# Designing a minibinder against the Holliday junction resolvase RecU

Target, RecU from Bacillaceae: MMLKRGARVSKNDFDSFIYKKPNLFPIELKSTQSKSISFNEKIIKSHQIKALEDASKYDGLIAGFIMNFRDFDNETYFVHINEFVKLKYYAENQIKDHKYKSKLNKSSISLDNCREIGVHLLNRKKQVKYTYYVNKLLDELIERYGVK

Starting binder: MEFLKFYGLSVEDYEKLAKLAKESKDPEKISAYLESIGFKFIEKEETKNILEYQFKKGKKPTVSSFLTKTSEGEVKIILTFSAPGVPSLFLWPS

Backbone model:
Amino acid sequence: MMLKRGARVSKNDFDSFIYKKPNLFPIELKSTQSKSISFNEKIIKSHQIKALEDASKYDGLIAGFIMNFRDFDNETYFVHINEFVKLKYYAENQIKDHKYKSKLNKSSISLDNCREIGVHLLNRKKQVKYTYYVNKLLDELIERYGVK
Amino acid sequence: MEFLKFYGLSVEDYEKLAKLAKESKDPEKISAYLESIGFKFIEKEETKNILEYQFKKGKKPTVSSFLTKTSEGEVKIILTFSAPGVPSLFLWPS
Repeated sequence: MMLKRGARVSKNDFDSFIYKKPNLFPIELKSTQSKSISFNEKIIKSHQIKALEDASKYDGLIAGFIMNFRDFDNETYFVHINEFVKLKYYAENQIKDHKYKSKLNKSSISLDNCREIGVHLLNRKKQVKYTYYVNKLLDELIERYGVK
Repeated sequence: MEFLKFYGLSVEDYEKLAKLAKESKDPEKISAYLESIGFKFIEKEETKNILEYQFKKGKKPTVSSFLTKTSEGEVKIILTFSAPGVPSLFLWPS
């Protein structure tokens, strides 16, 4: 995925790491042709979850997954790590006392789940590539999760 | 090694910065090292939760050192490296 407007890519502990004052955004990228992304360790690794959770504890960091559903109009969502972990807990334990409107599958996070709990990363197709509106996403994340 | 050259760094510089960021957790030691390898301090900017020190080497490469902490006081120093015409690079010390 190509990020627009000064985005940065690194292969250290995260797939991507973006700065937009006053926040830093550690990000793991997940892309699928399916309508869901499995919780299976081979797909969403526990060390990736832990790294994002640990990062989210630092002031000014907004950490999460970018979930991309290629075959469903390329719909793409940022899911904050705390929202992801909470949903995964309820889903895997089949907890019914919750306020999620979308169906919780025991072993996956679905496109419908991402539509509900995520922040939409707008994009459009230009020729054979997608252009992603990253700056708009970051403004929305700062508004929703930021501390200023 | 040759891609680090665009950011004004040798592999040795990068590895030393990674070690200092992980072990010292002291932005002044990071700053001193950056200056020792030719970066000059530009500015310090403090927001509510993140302290940034910015450096440049000549007219092109820029490094930012970010200091942040958890509510428990655990400190992290993160480095970002920018230069014209190449993607930014970041360092999250493990």

All structures and outcomes here are computed predictions; no binding was measured.

## The loops and the central strands

Step 1. How would N49S, P84K, F90H and S94N together change the binder's engagement with the target?

Result: They greatly weaken predicted engagement. In the starting binder, N49 rests against target D59, while F90 lies on target F14, S16 and F17. Binder P84 and S94 make little or no contact. The variant cannot be placed reliably on the target. Putting a more polar ring on the aromatic patch may be costly, but no replacement is isolated here.

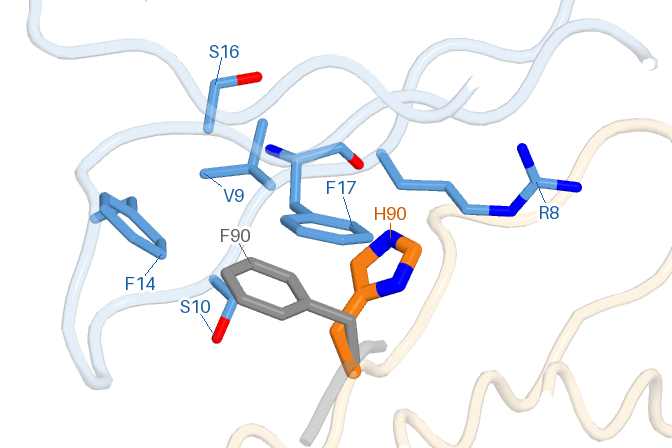
F90H overlaid on the earlier pose near target F14, S16 and F17, with the old side chain gray, the new one orange and target residues blue. These views use one predicted model apiece and draw its polar contacts as dashes; the text follows the consensus of the predictions, so the two can differ.

Step 2. How does F66Y change affinity for the target?

Result: It is predicted to lower it sharply. Binder F66 sits against target Y19 and L24, whereas the tyrosine variant has no dependable binding position. Tyrosine adds only a hydroxyl, which suggests that this hydrophobic site lacks either room or a hydrogen-bond partner for it.

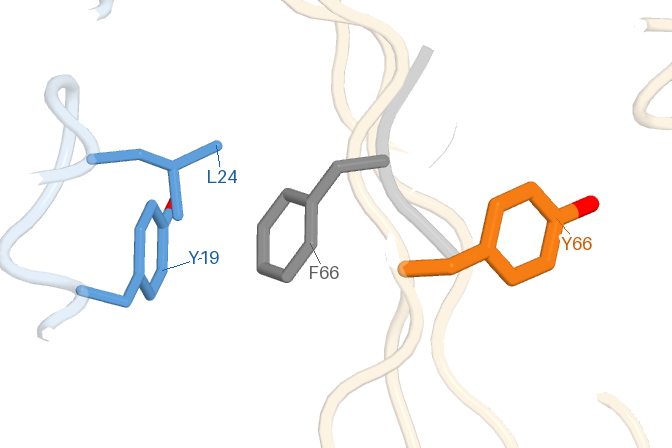
F66Y overlaid on the earlier pose beside target Y19 and L24.

Step 3. Up, down or flat: how does N49S alone affect binding?

Result: Up, in the prediction, and N49S enters the parent sequence, the design on which later steps build. Binder S49 touches target D59, just as asparagine does. A smaller polar side chain may fit this loop more easily, though the contacts do not explain the gain.

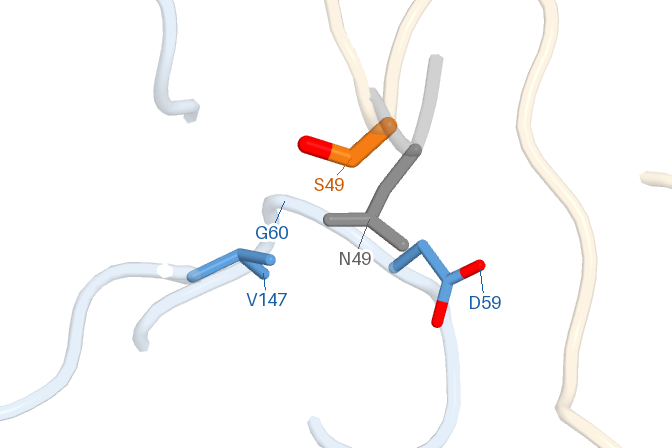
N49S beside target D59, G60 and V147.

Step 4. Are E52Y, F66L, T70Q and K76F good or bad news for binding?

Result: Very bad news for predicted binding. In the parent sequence, E52 meets target Y19, F66 meets target Y19 and L24, T70 meets target K57 and Y58, and K76 meets target Y58. No trustworthy complex emerges for the variant. Losing the ring at binder position 66 is one plausible cause, but every replacement alters an interface residue.

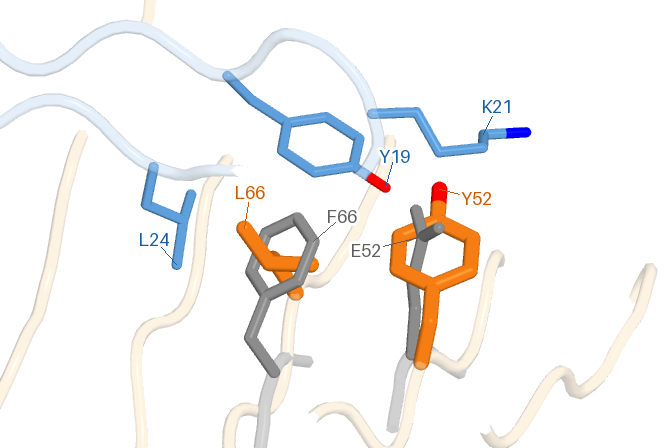
F66L and E52Y overlaid on the earlier pose near target Y19, K21 and L24.

Step 5. Which direction does binding move with A18Q, S49R, F66W and I78V?

Result: Far downward, as modelled. Binder A18 has no lasting contact, S49 touches target D59, F66 covers target Y19 and L24, and I78 leans on target F17. The variant's placement is uncertain. Arginine and tryptophan may crowd their sites, and valine may leave a gap, but these effects cannot be separated.

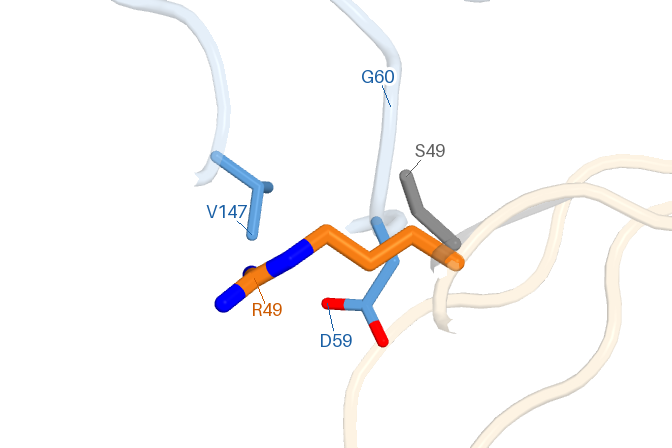
S49R overlaid on the earlier pose near target D59, G60 and V147.

Step 6. Are Y14E, E52W, K69E and F90H likely to make the binder stickier?

Result: No, it is predicted to be much less sticky. Beforehand, binder Y14 touches target V9, E52 touches target Y19, K69 forms a backbone hydrogen bond with target D59, and F90 lies against target N12, F14 and F17. Afterward, no reliable arrangement is found, and the loss cannot be assigned to any one replacement.

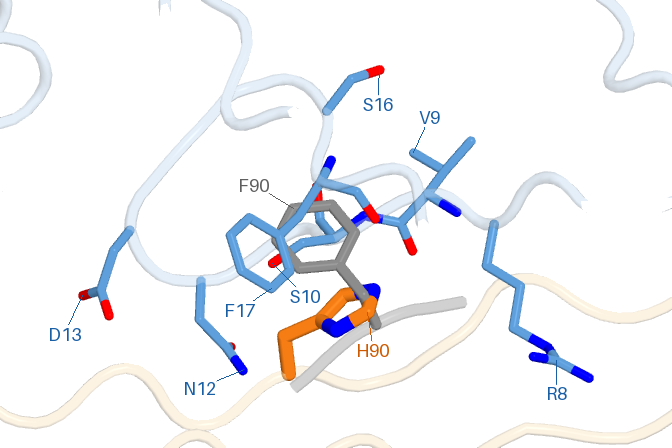
F90H near target N12, D13, S16 and F17.

## Around target Y58, F14 and F17

Step 7. How would T70N change engagement with the target?

Result: It leaves predicted engagement about the same, so the parent sequence keeps T70. Both small polar side chains reach target K57 and Y58, which may explain the tolerance. Binder E74 loses its contact with target Y58 at no evident net cost.

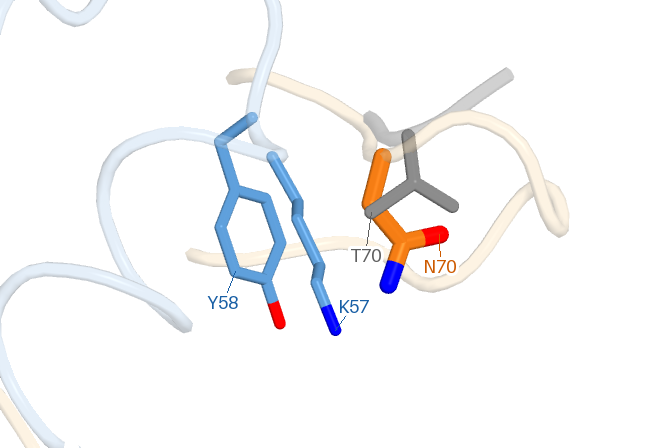
T70N beside target K57 and Y58.

Step 8. How does F90H alone change affinity?

Result: It greatly lowers computed affinity. Binder F90 nestles against target N12, F14 and F17, but the histidine variant has no well-defined position. In this parent sequence, the larger, more hydrophobic phenyl ring appears important for holding the aromatic patch. F90H may therefore contribute to the losses in steps 1 and 6.

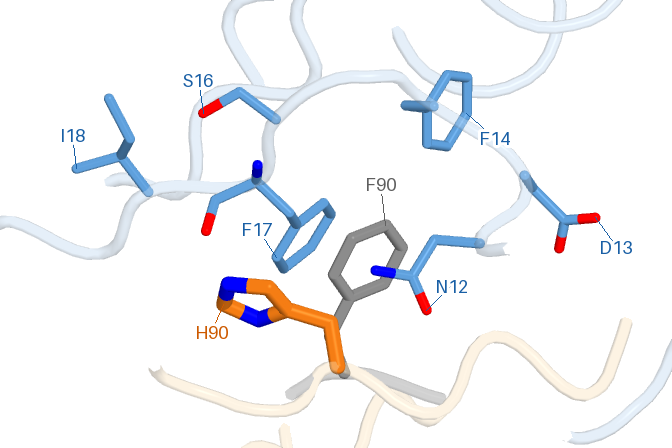
F90H overlaid on the earlier pose near target N12, F14 and F17.

Step 9. Up, down or flat: how do T70N, P87K and F90H together affect binding?

Result: Up, as predicted, and all three join the parent sequence. Binder H90 keeps phenylalanine's contacts with target F14 and F17 and adds a hydrogen bond to the backbone of target F14. Binder N70 still meets target K57 and Y58, while E74 again leaves target Y58. Neither proline nor lysine at binder position 87 makes a persistent contact.

Alone, T70N is neutral and F90H is harmful, so histidine's value depends on its setting. Removing proline might let the loop adjust so that H90 can form its bond, but P87K is never tested by itself, and the gain belongs to the combination.

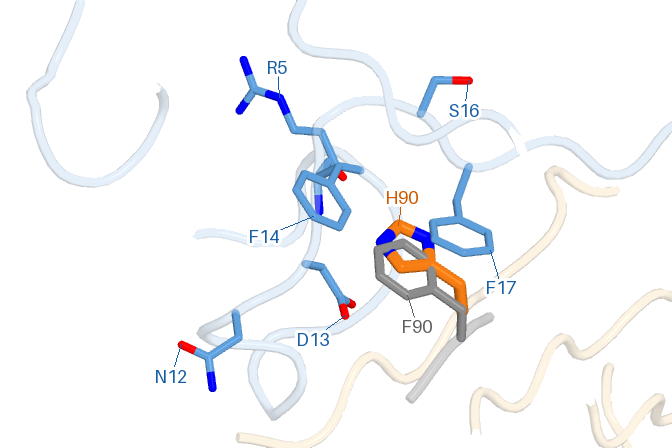
F90H among target N12, D13, F14 and F17.

Step 10. Is H90R good or bad news for binding?

Result: Very bad news for modelled binding. Binder R90 retains the hydrogen bond to the target F14 backbone and the contact with target F17, but no longer packs against F14. Binder T80 also loses touch with target F17. The hydrogen bond seems insufficient without a compact ring fitted to the aromatic patch.

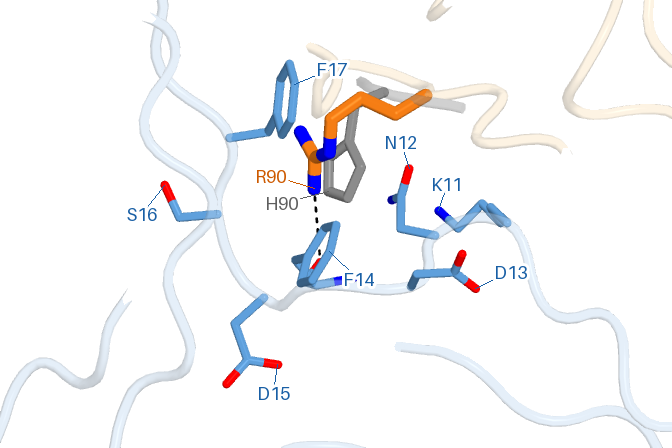
H90R near target D13, F14, D15 and F17.

## The target loops at V9 and D59

Step 11. Which direction does binding move with Y14N?

Result: Predicted binding stays roughly flat, and the parent sequence keeps Y14. Tyrosine rests on target V9, whereas the shorter asparagine only grazes target R8, V9 and S10. Elsewhere, binder S49 gains a hydrogen bond to the backbone of target P22. Either the tyrosine contact matters little or the new bond offsets its loss.

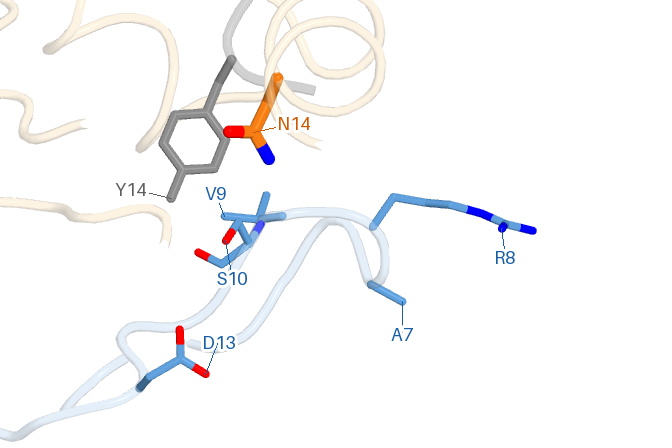
Y14N near target R8, V9 and S10.

Step 12. Is K69N likely to make the binder stickier?

Result: No, it is expected to be far less sticky. Binder K69 bonds backbone to backbone with target D59, and the variant cannot be positioned with confidence. Asparagine has the same backbone groups, so that bond alone does not explain the loss. Lysine may better support the strand, or its positive charge may complement target D59. Both ideas also fit the variant containing K69E in step 6.

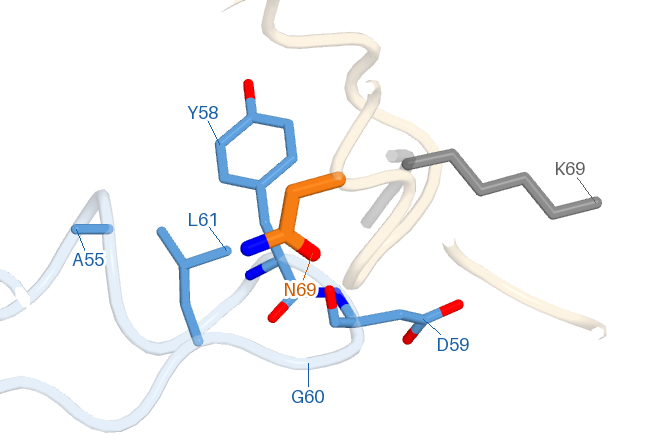
K69N overlaid on the earlier pose near target Y58, D59 and G60.

Step 13. How would Y14H, I50N and S71D change engagement?

Result: They strongly weaken predicted engagement. In the parent sequence, Y14 touches target V9, I50 tucks against target N23, L24 and G60, and S71 brushes target K57. No dependable complex results. Making binder position 50 polar could spoil its hydrophobic contact with target L24, although the other replacements may share responsibility.

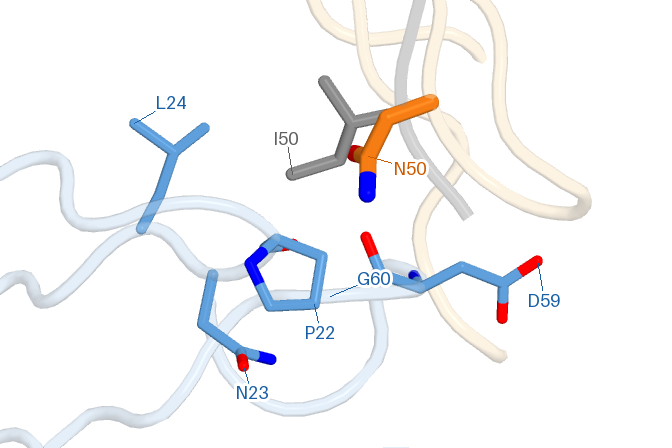
I50N overlaid on the earlier pose near target N23, L24 and G60.

## The periphery and the edge at target Y19

Step 14. How does K29E change affinity?

Result: It raises predicted affinity and is carried into the parent sequence. Position 29, in the binder's second helix, has no stable target contact with either side chain, although binder L89 gains one with target S10. The charge reversal may act through longer-range electrostatics or a small shift in the fold.

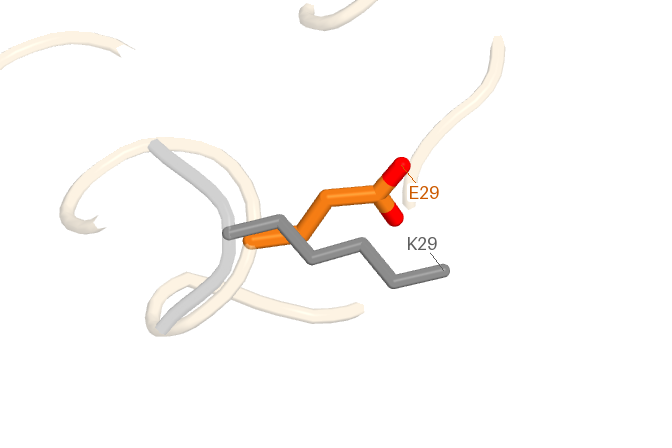
K29E, with no target residue close enough to be drawn.

Step 15. Up, down or flat: how does K5E affect binding?

Result: About flat in the prediction, so the parent sequence keeps K5. Neither residue at this loop position holds a target contact. Binder Y14 loses its contact with target V9, as does binder L89 with target S10. Added negative charge, it appears, does not help everywhere.

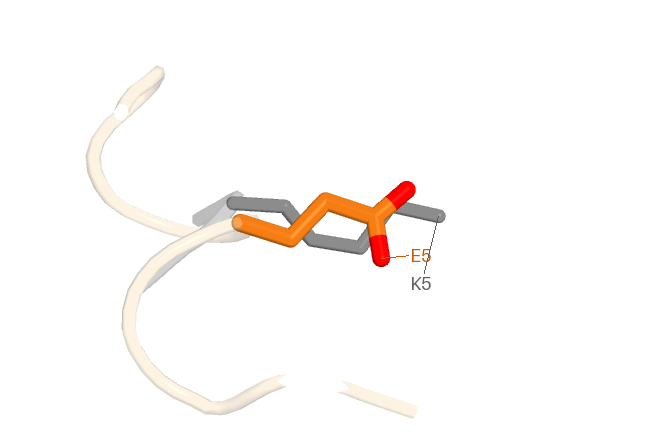
K5E, with no target residue near enough to show.

Step 16. Are K5E, E52H, S64D and S94N good or bad news for binding?

Result: Good news for predicted binding, and all four are kept. Binder H52 settles against target Y19, which E52 only skims in the parent sequence. Binder E5 now grazes target A7, while positions 64 and 94 remain without lasting contacts.

Elsewhere, binder F3 gains contact with target L3, and binder L89 moves from target S10 to V9. Binder N70 leaves target K57, and binder T80 leaves target F17. Ring-to-ring packing by H52 is a plausible contributor, but no variant isolates it.

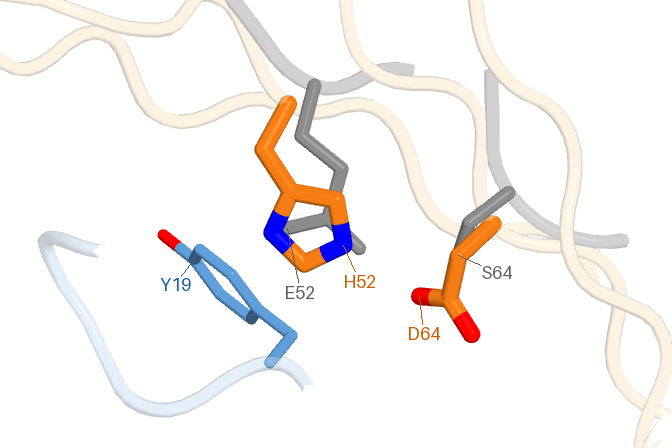
E52H and S64D near target Y19.

## The whole interface

The best design comes from step 16 and is predicted to bind far better than the start, with a confidently modelled interface. It carries K5E, K29E, N49S, E52H, S64D, T70N, P87K, F90H and S94N.

Final binder: MEFLEFYGLSVEDYEKLAKLAKESKDPEEISAYLESIGFKFIEKEETKSILHYQFKKGKKPTVDSFLTKNSEGEVKIILTFSAPGVKSLHLWPN

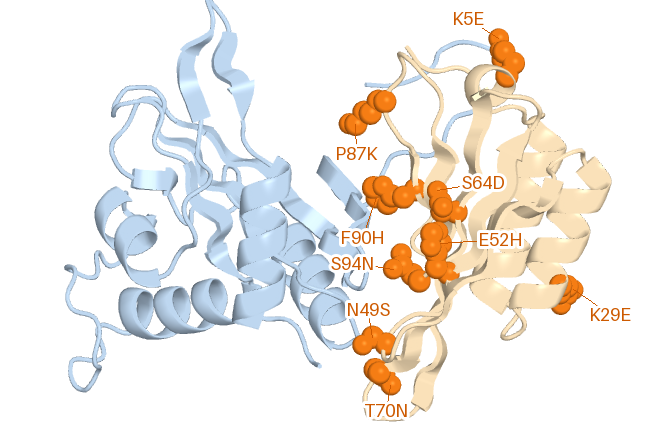
The final complex, with the target pale blue, the binder pale orange and side chains that differ from the start as orange spheres.

At target Y19 and L24, the predictions favor phenylalanine at binder position 66, flanked by hydrophobic I50 and, in the final combination, H52. Nearby, binder E45 forms a salt bridge with target K21, though its importance is untested.

At target F14 and F17, they favor a compact ring at binder position 90: phenylalanine, or histidine when accompanied by N70 and K87. Binder I78 and W92 add hydrophobic cover to this patch, though neither is varied alone.

Along target Y58 and D59, they favor a small serine at binder position 49 and lysine at 69, with binder T68 and K69 hydrogen-bonding to the target backbone. Binder position 70 accepts threonine or asparagine. Away from the interface, glutamate is favored at binder position 29.

The predictions argue against F66Y, K69N, H90R and F90H on its own. Leucine or tryptophan at binder position 66, bulky aromatics at 52, arginine at 49 and asparagine at 50 also call for caution, though each appears only alongside other replacements.